Interviewer: The target is a bacterial diguanylate cyclase, possibly a single domain of it: MSWVDQYRALARYNLWMNDKLYALVGKLDDAERKRDRGAFFRSIHGTLNHLLLADRRWMGRFTGDEERFTSRDASGKAIEFTALSQELYADFDDLSRERARTDADIVAWVHQIDEQALSGDLTFALRGTVLTKPLWWAVGHCFNHQTHHRGQVTTLLTQMGIDPGVTDLFAMLVEEKPAP

The starting design is a 90-residue minibinder: GFSDEEAEEAHNELYDVYAADPSPASAEQVKEMLKGLSVEELKDLAFWIAENQLNGHSLDLLDVILDFMEENGDEHPEYLEIAAIVEDMV

A model of the two together, with the target as the first chain:
Amino acid sequence: MSWVDQYRALARYNLWMNDKLYALVGKLDDAERKRDRGAFFRSIHGTLNHLLLADRRWMGRFTGDEERFTSRDASGKAIEFTALSQELYADFDDLSRERARTDADIVAWVHQIDEQALSGDLTFALRGTVLTKPLWWAVGHCFNHQTHHRGQVTTLLTQMGIDPGVTDLFAMLVEEKPAP
Amino acid sequence: GFSDEEAEEAHNELYDVYAADPSPASAEQVKEMLKGLSVEELKDLAFWIAENQLNGHSLDLLDVILDFMEENGDEHPEYLEIAAIVEDMV
């Protein structure tokens, strides 16, 4: 078992959970997704928007291709990031499409890296400051951050009387079949 | 800087200024109050908010704090690194 194998498993888990969670959340009407339920990002919709924004920013850093991972509106114009509380996509179909596209990109990326890349550094600019951190710190944080906020969403669903289903990483791994 | 208790007290004071009906005027008042904090106190406050993630009003307050750090980054370059770390914590 290598670090790359662990992160590839976490990328599959991320995709597996987001697919299920978005399908479930998609059954809610728009007003229910957007209702402020007291969470840090207020609502289910707010929390999911935050997750997408964070993941796309990390992917831009990981790939060195920030233009590719710039979020864009319906006209193709770059969406300027102005606040943590910002709603990246108001339309749930747009949010869902970009989530699925981003998850596919994350899976592809973890299959492109090797142990040597993971043992190296990530250098990126943020708010006009250049930061250098071990790459495996950032990748681990990205997946941990996903699980943290998904936990906030599943808690909101449970409080609404909606069963979020199976969420355990271990359950996924036990039932998963190796690819051919 | 701040202990966890002192950071919570600072958060609650600023929260009371900004909460429930946030506006440009209350955001400006918060920024004026932040001028009274040392760099380490402001760092501990921002970290406390990012770690505790209480509710949307606290998130909005954090956005005001991050704006303050960016606006004052020329005079206090360390604010830019702190703001960057905090932004990635949430």

How do they meet?

Designer: Every structure and binding outcome here is a computed prediction, with nothing measured. The binder mainly uses its fourth and fifth helices. On helix 4, Leu59 lies against target Phe40, Phe41 and Leu84, while Asp63 hydrogen-bonds to target Leu84 and Ser85. On helix 5, Ala84 touches target Leu126, Glu87 pairs with target Arg57 and Arg127, and Asp88 meets target Trp58 and Arg61. The binder's loop residues Gln53 and Val90 reach a group of target histidines.

Interviewer: Briefly, what does p.Asn55Asp do to binding?

Designer: It improves predicted binding, and this mutant becomes the running best. Either side chain at this loop position only grazes target Gly38, Ala39 and Phe40, so the contacts don't explain the gain.

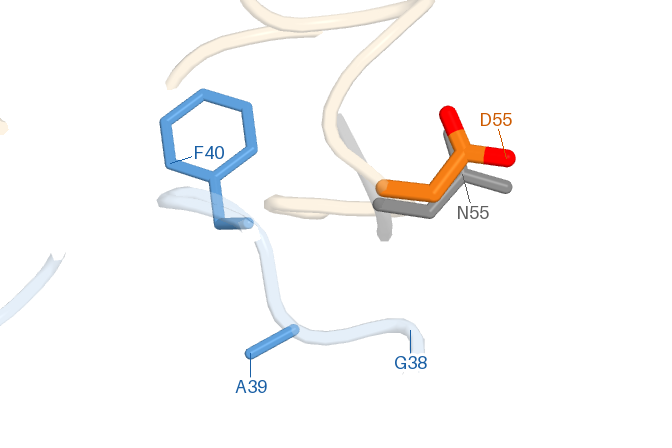
The p.Asn55Asp mutation, with the old side chain in gray, the new one in orange, and target Gly38, Ala39 and Phe40 in blue. The close-ups each come from a single predicted structure, whose polar contacts are dashed; the text counts only contacts that most of the models share.

Interviewer: Characterise the effect of p.Glu87Asp.

Designer: Strongly unfavourable in the prediction. Glutamate forms salt bridges with target Arg57 and Arg127 and rests against Phe81, whereas the mutant has no reliable placement. Aspartate keeps the charge but is a carbon shorter, so reach may matter in this background.

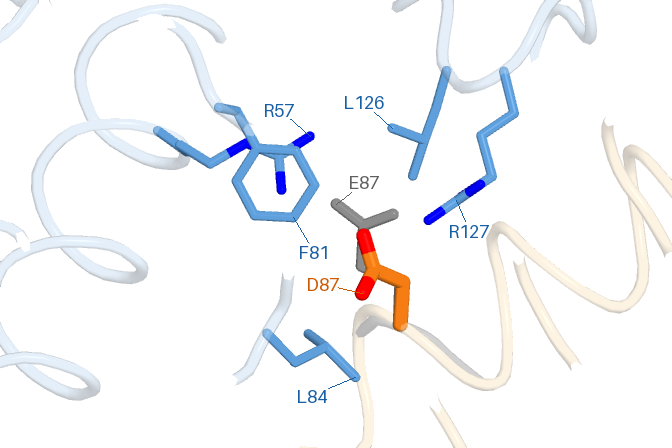
The p.Glu87Asp mutant laid onto the earlier pose, with target Arg57, Phe81, Leu84, Leu126 and Arg127.

Interviewer: Is p.Val64Ile an improvement or a regression?

Designer: A predicted improvement, carried forward with Asp55. Neither residue at this helix 4 position makes lasting contact with the target, though binder Glu87 now touches target Leu126. The extra carbon may adjust the binder's own packing.

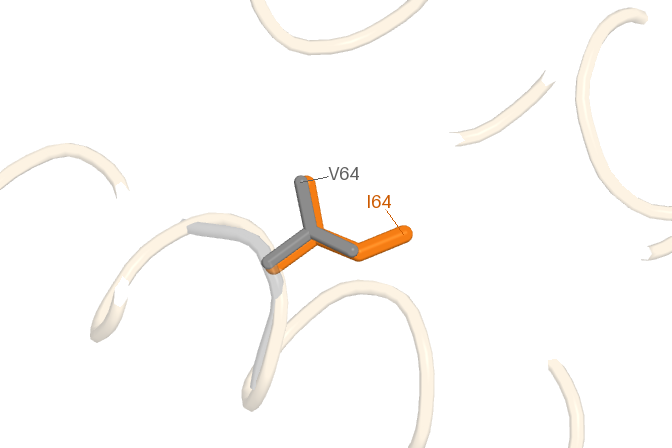
The p.Val64Ile mutation, with no target residue near enough to draw.

Interviewer: With Ile64 in place, how does p.Glu87Asp affect recognition?

Designer: Modelled recognition looks essentially the same, and Glu87 stays. Here aspartate keeps the salt bridges to target Arg57 and Arg127, although it leaves Phe81 and nearby packing rearranges. Shortening therefore isn't always costly: its effect appears to depend on the rest of the binder.

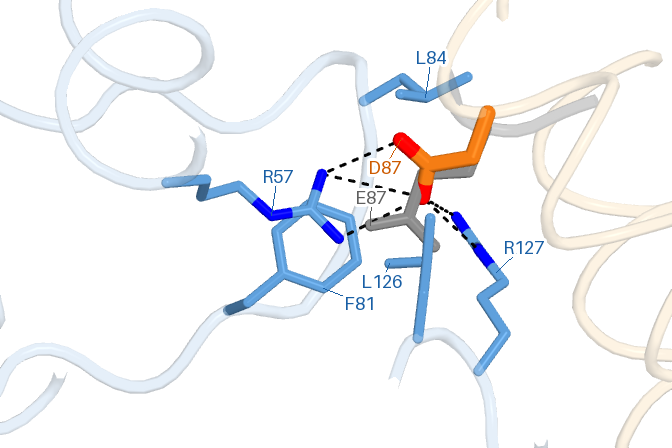
The p.Glu87Asp mutation among target Arg57, Phe81, Leu84, Leu126 and Arg127.

Interviewer: Say whether p.His57Glu raises binding.

Designer: It doesn't; predicted binding is about level, so His57 stays. This helix 4 histidine only brushes target Arg42. Glutamate forms a salt bridge with that arginine but also approaches target Asp36, so attraction and repulsion may cancel.

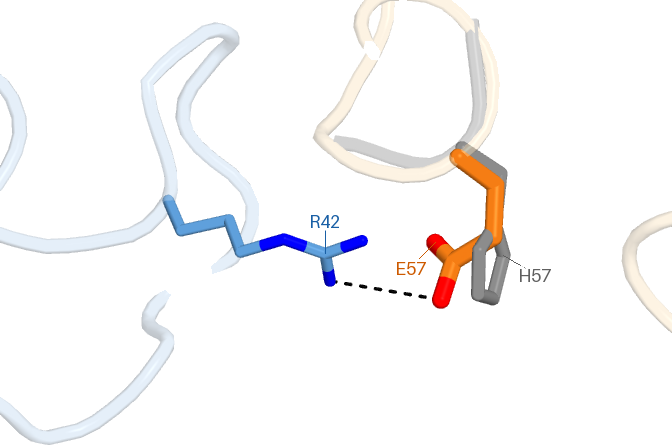
The p.His57Glu mutation beside target Arg42.

Interviewer: Describe how the p.Asp63Ser mutant binds compared with the running best.

Designer: It is predicted to bind far more weakly. Aspartate nestles against target Ala83 and Leu84 and hydrogen-bonds to the backbone of Leu84 and Ser85, as well as the Ser85 side chain. With serine, the binder shifts, a backbone hydrogen bond with target Arg127 replaces that network, and binder Gln53 loses target Phe40 and His148. The carboxylate probably anchors helix 4.

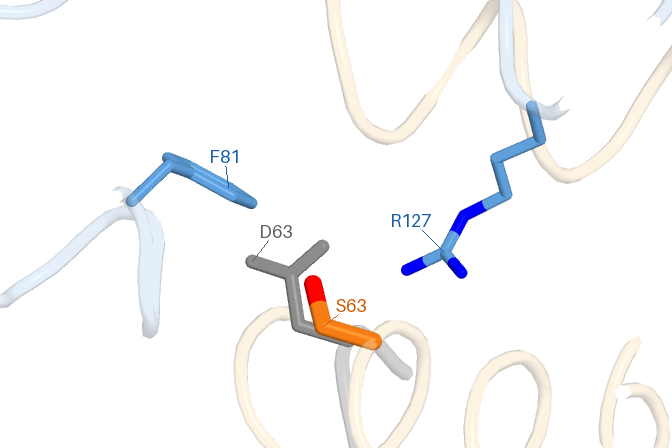
The p.Asp63Ser mutation, with the old binder laid onto the new pose, near target Phe81 and Arg127.

Interviewer: And p.Ala84Arg, in brief?

Designer: It greatly impairs predicted binding. Alanine sits against target Leu126, while the arginine mutant finds no dependable pose. A long, charged side chain may fit poorly on that hydrophobic surface.

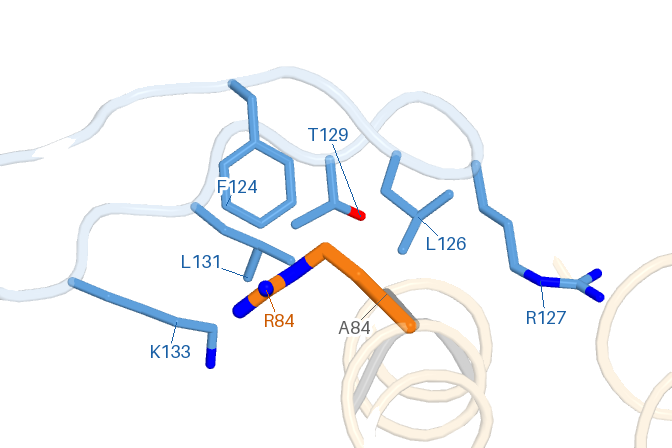
The p.Ala84Arg mutant laid onto the earlier pose, with target Phe124, Leu126, Arg127, Thr129, Leu131 and Lys133.

Interviewer: How would you characterise p.Ile49Trp?

Designer: Very unfavourable for computed binding. Ile49, on binder helix 3, only skims target Phe40, yet with tryptophan the complex becomes uncertain. So light a contact explains little, though the bulky ring might disturb the binder's own packing.

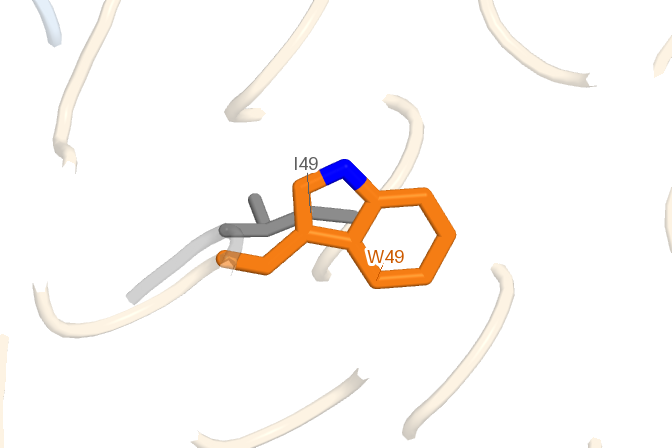
The p.Ile49Trp mutation, with no target residue close enough to show.

Interviewer: Is p.Asp63Glu a step forward or back?

Designer: A large predicted step back. Aspartate's hydrogen bonds to target Leu84 and Ser85 give way to no convincing arrangement at all. Taken with the serine result, this suggests that the target loop needs a carboxylate at just the right distance.

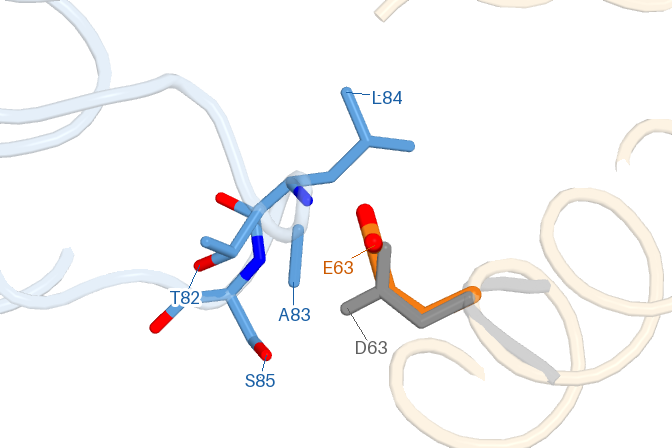
The p.Asp63Glu mutant laid onto the earlier pose, with target Thr82, Ala83, Leu84 and Ser85.

Interviewer: Help me understand what p.Ala84Trp does to recognition.

Designer: Predicted recognition suffers, so Ala84 stays. Tryptophan extends alanine's contact with target Leu126 to Phe124 and Leu131. However, binder Glu81, Ala83 and Glu87 lose their packing against target Thr129, Arg127 and Leu126, respectively. The ring may suit the surface chemically while propping helix 5 away from it.

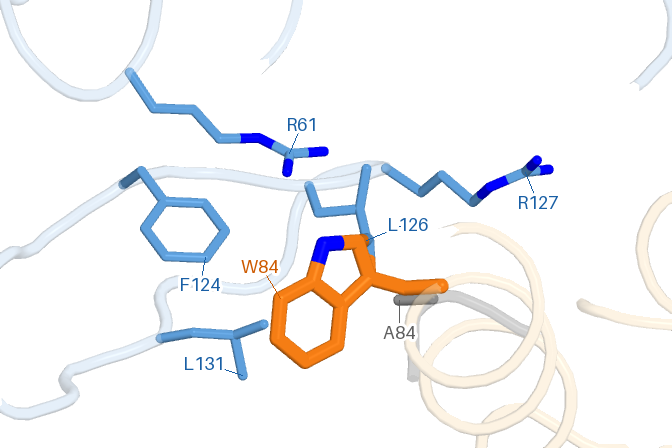
The p.Ala84Trp mutation among target Arg61, Phe124, Leu126, Arg127 and Leu131.

Interviewer: Does p.Gln53Trp raise binding?

Designer: No, it lowers predicted binding sharply. Glutamine lies against target Phe40 and hydrogen-bonds to His148, but the mutant cannot be placed with confidence. Tryptophan is probably too bulky and a poor substitute for the amide.

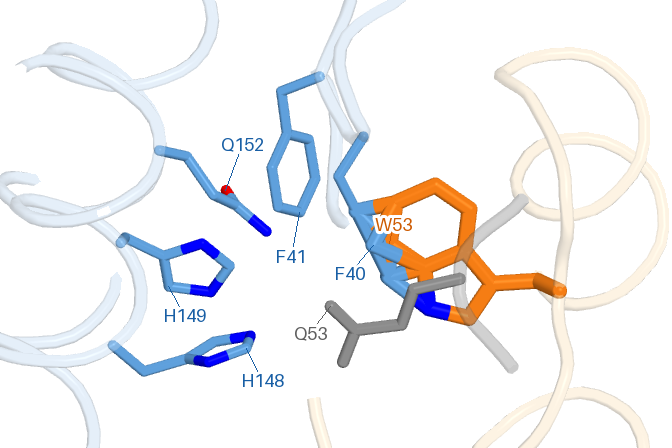
The p.Gln53Trp mutation with target Phe40, Phe41, His148, His149 and Gln152.

Interviewer: How does the p.His57Tyr mutant compare with the running best?

Designer: It is expected to bind about equally well and isn't kept. Tyrosine, like histidine, makes only glancing contact with target Arg42, which suggests a tolerant position at the interface's edge.

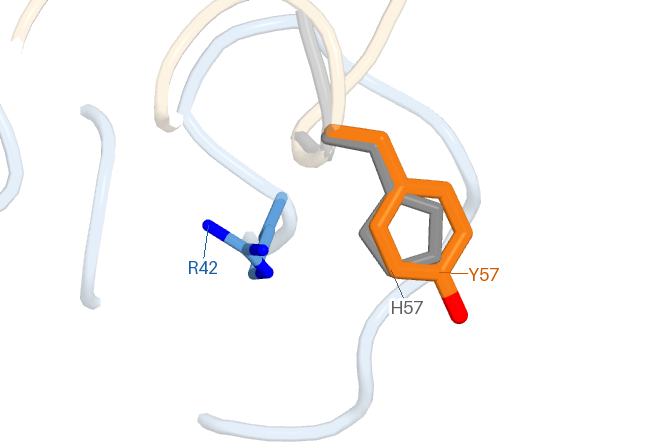
The p.His57Tyr mutation beside target Arg42.

Interviewer: In short, p.Ser58Tyr and binding?

Designer: Computed binding is impaired. Both residues at this helix 4 position scarcely reach target Phe40. Binder Glu87 loses its contact with target Leu126, but nothing local accounts for the decline.

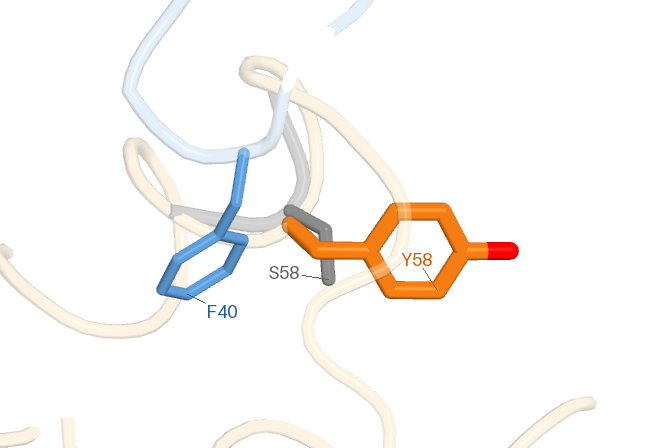
The p.Ser58Tyr mutation near target Phe40.

Interviewer: What is the effect of p.Gln53Thr?

Designer: Highly unfavourable, by prediction. Threonine still touches target Phe40 but loses the hydrogen bond to His148, and binder Glu87 again leaves target Leu126. Together with the tryptophan mutant, this points to a need for glutamine's reach and polar tip.

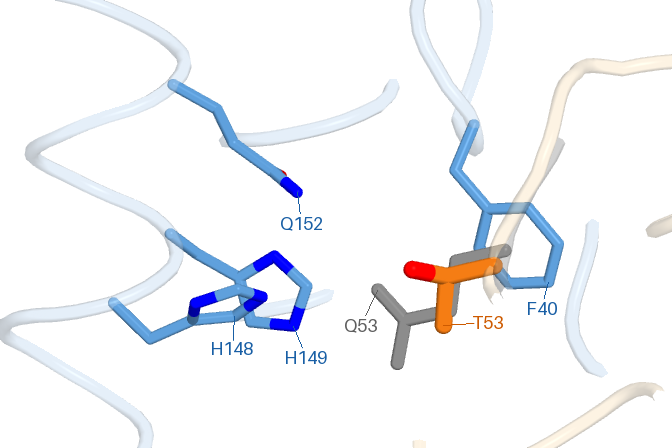
The p.Gln53Thr mutation with target Phe40, His148, His149 and Gln152.

Interviewer: Is p.Asp88Ile an improvement or a regression over the running best?

Designer: A predicted improvement, and it joins Asp55 and Ile64. Isoleucine gives up aspartate's salt bridge to target Arg61, keeps the Trp58 contact and the backbone hydrogen bond to His141, and adds packing against target Phe124, Leu126 and His141. A hydrophobic side chain plausibly suits this largely aromatic patch better than a charge. Elsewhere, binder Leu66 moves from target Leu84 to Arg127, which also gains a salt bridge with binder Asp67.

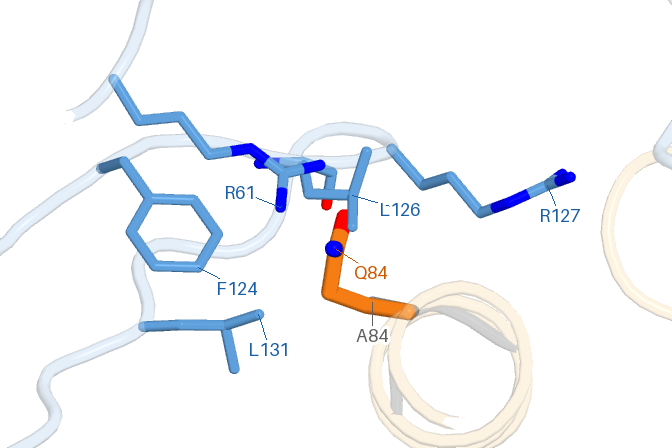
The p.Ala84Gln mutant laid onto the earlier pose, with target Arg61, Phe124, Leu126, Arg127 and Leu131.

Interviewer: And p.Ala84Gln, which comes just before that mutation, with Asp88 still in the running best: how does it affect recognition?

Designer: Modelled recognition suffers badly, and alanine stays. In place of alanine's contact with target Leu126, there is no trustworthy pose. Arginine, tryptophan and glutamine differ chemically but are all larger, so space is the likely limit. Ile88 thus enters a design that retains Ala84.

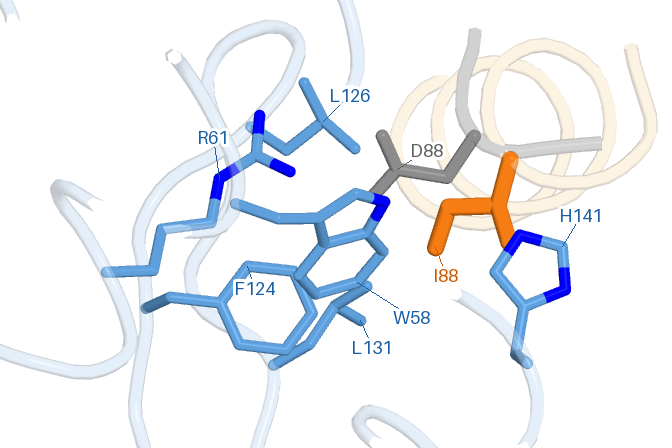
The p.Asp88Ile mutation among target Trp58, Arg61, Phe124, Leu126, Leu131 and His141.

Interviewer: With Ile88 in place, say whether p.Asp55Phe raises binding.

Designer: It doesn't; predicted binding falls steeply. Phenylalanine, like aspartate, only grazes target Gly38, Ala39 and Phe40, and binder His57 even gains a hydrogen bond to target Arg42. The contacts leave the loss unexplained, though the binder loop may prefer a small polar residue.

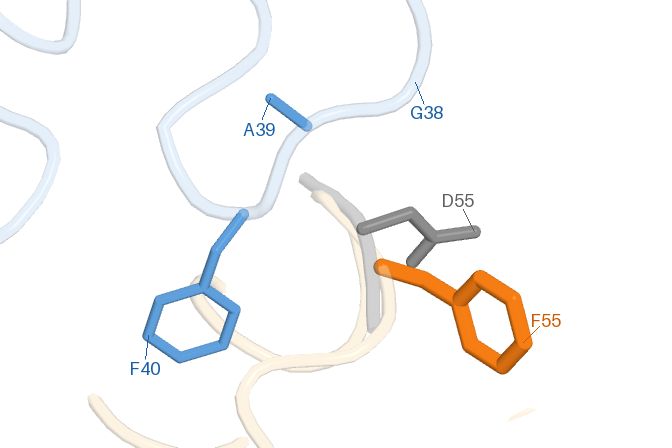
The p.Asp55Phe mutation beside target Gly38, Ala39 and Phe40.

Interviewer: Which design is best overall?

Designer: The one carrying p.Asn55Asp, p.Val64Ile and p.Asp88Ile. It is predicted to bind far better than the start, with a confidently modelled interface. Its sequence is: GFSDEEAEEAHNELYDVYAADPSPASAEQVKEMLKGLSVEELKDLAFWIAENQLDGHSLDLLDIILDFMEENGDEHPEYLEIAAIVEIMV

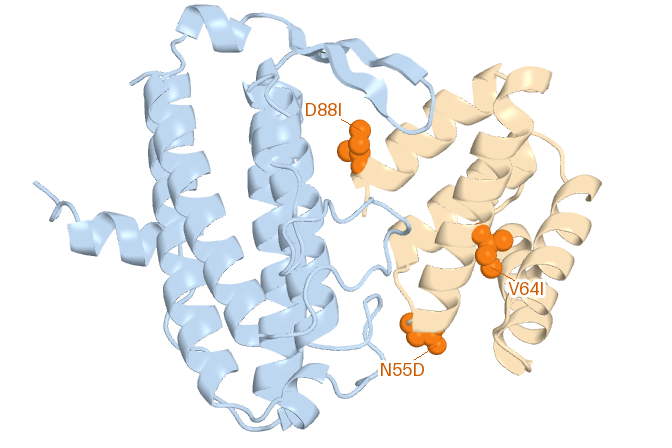
The whole final complex, with the target pale blue, the binder pale orange, and side chains that differ from the start as orange spheres.

Interviewer: What does this target want from a binder?

Designer: The predictions favour precisely sized polar anchors: binder Asp63 for the target's Leu84 and Ser85 loop, and Gln53 for target His148. They favour hydrophobic Ile88 against target Trp58, Phe124 and Leu126, with a small Ala84 nearby. Binder position 87 offers an acid to target Arg57 and Arg127, and glutamate is the safer choice across backgrounds. Binder Leu59 and Val90 cover target Phe40 and Leu84, though no mutant tests them.

Away from the main contacts, the predictions prefer Asp55 and Ile64 in the binder and tolerate glutamate or tyrosine at 57. They argue against enlarging Ala84, resizing the anchors at 53 and 63, or putting large aromatic rings at 49, 55 and 58.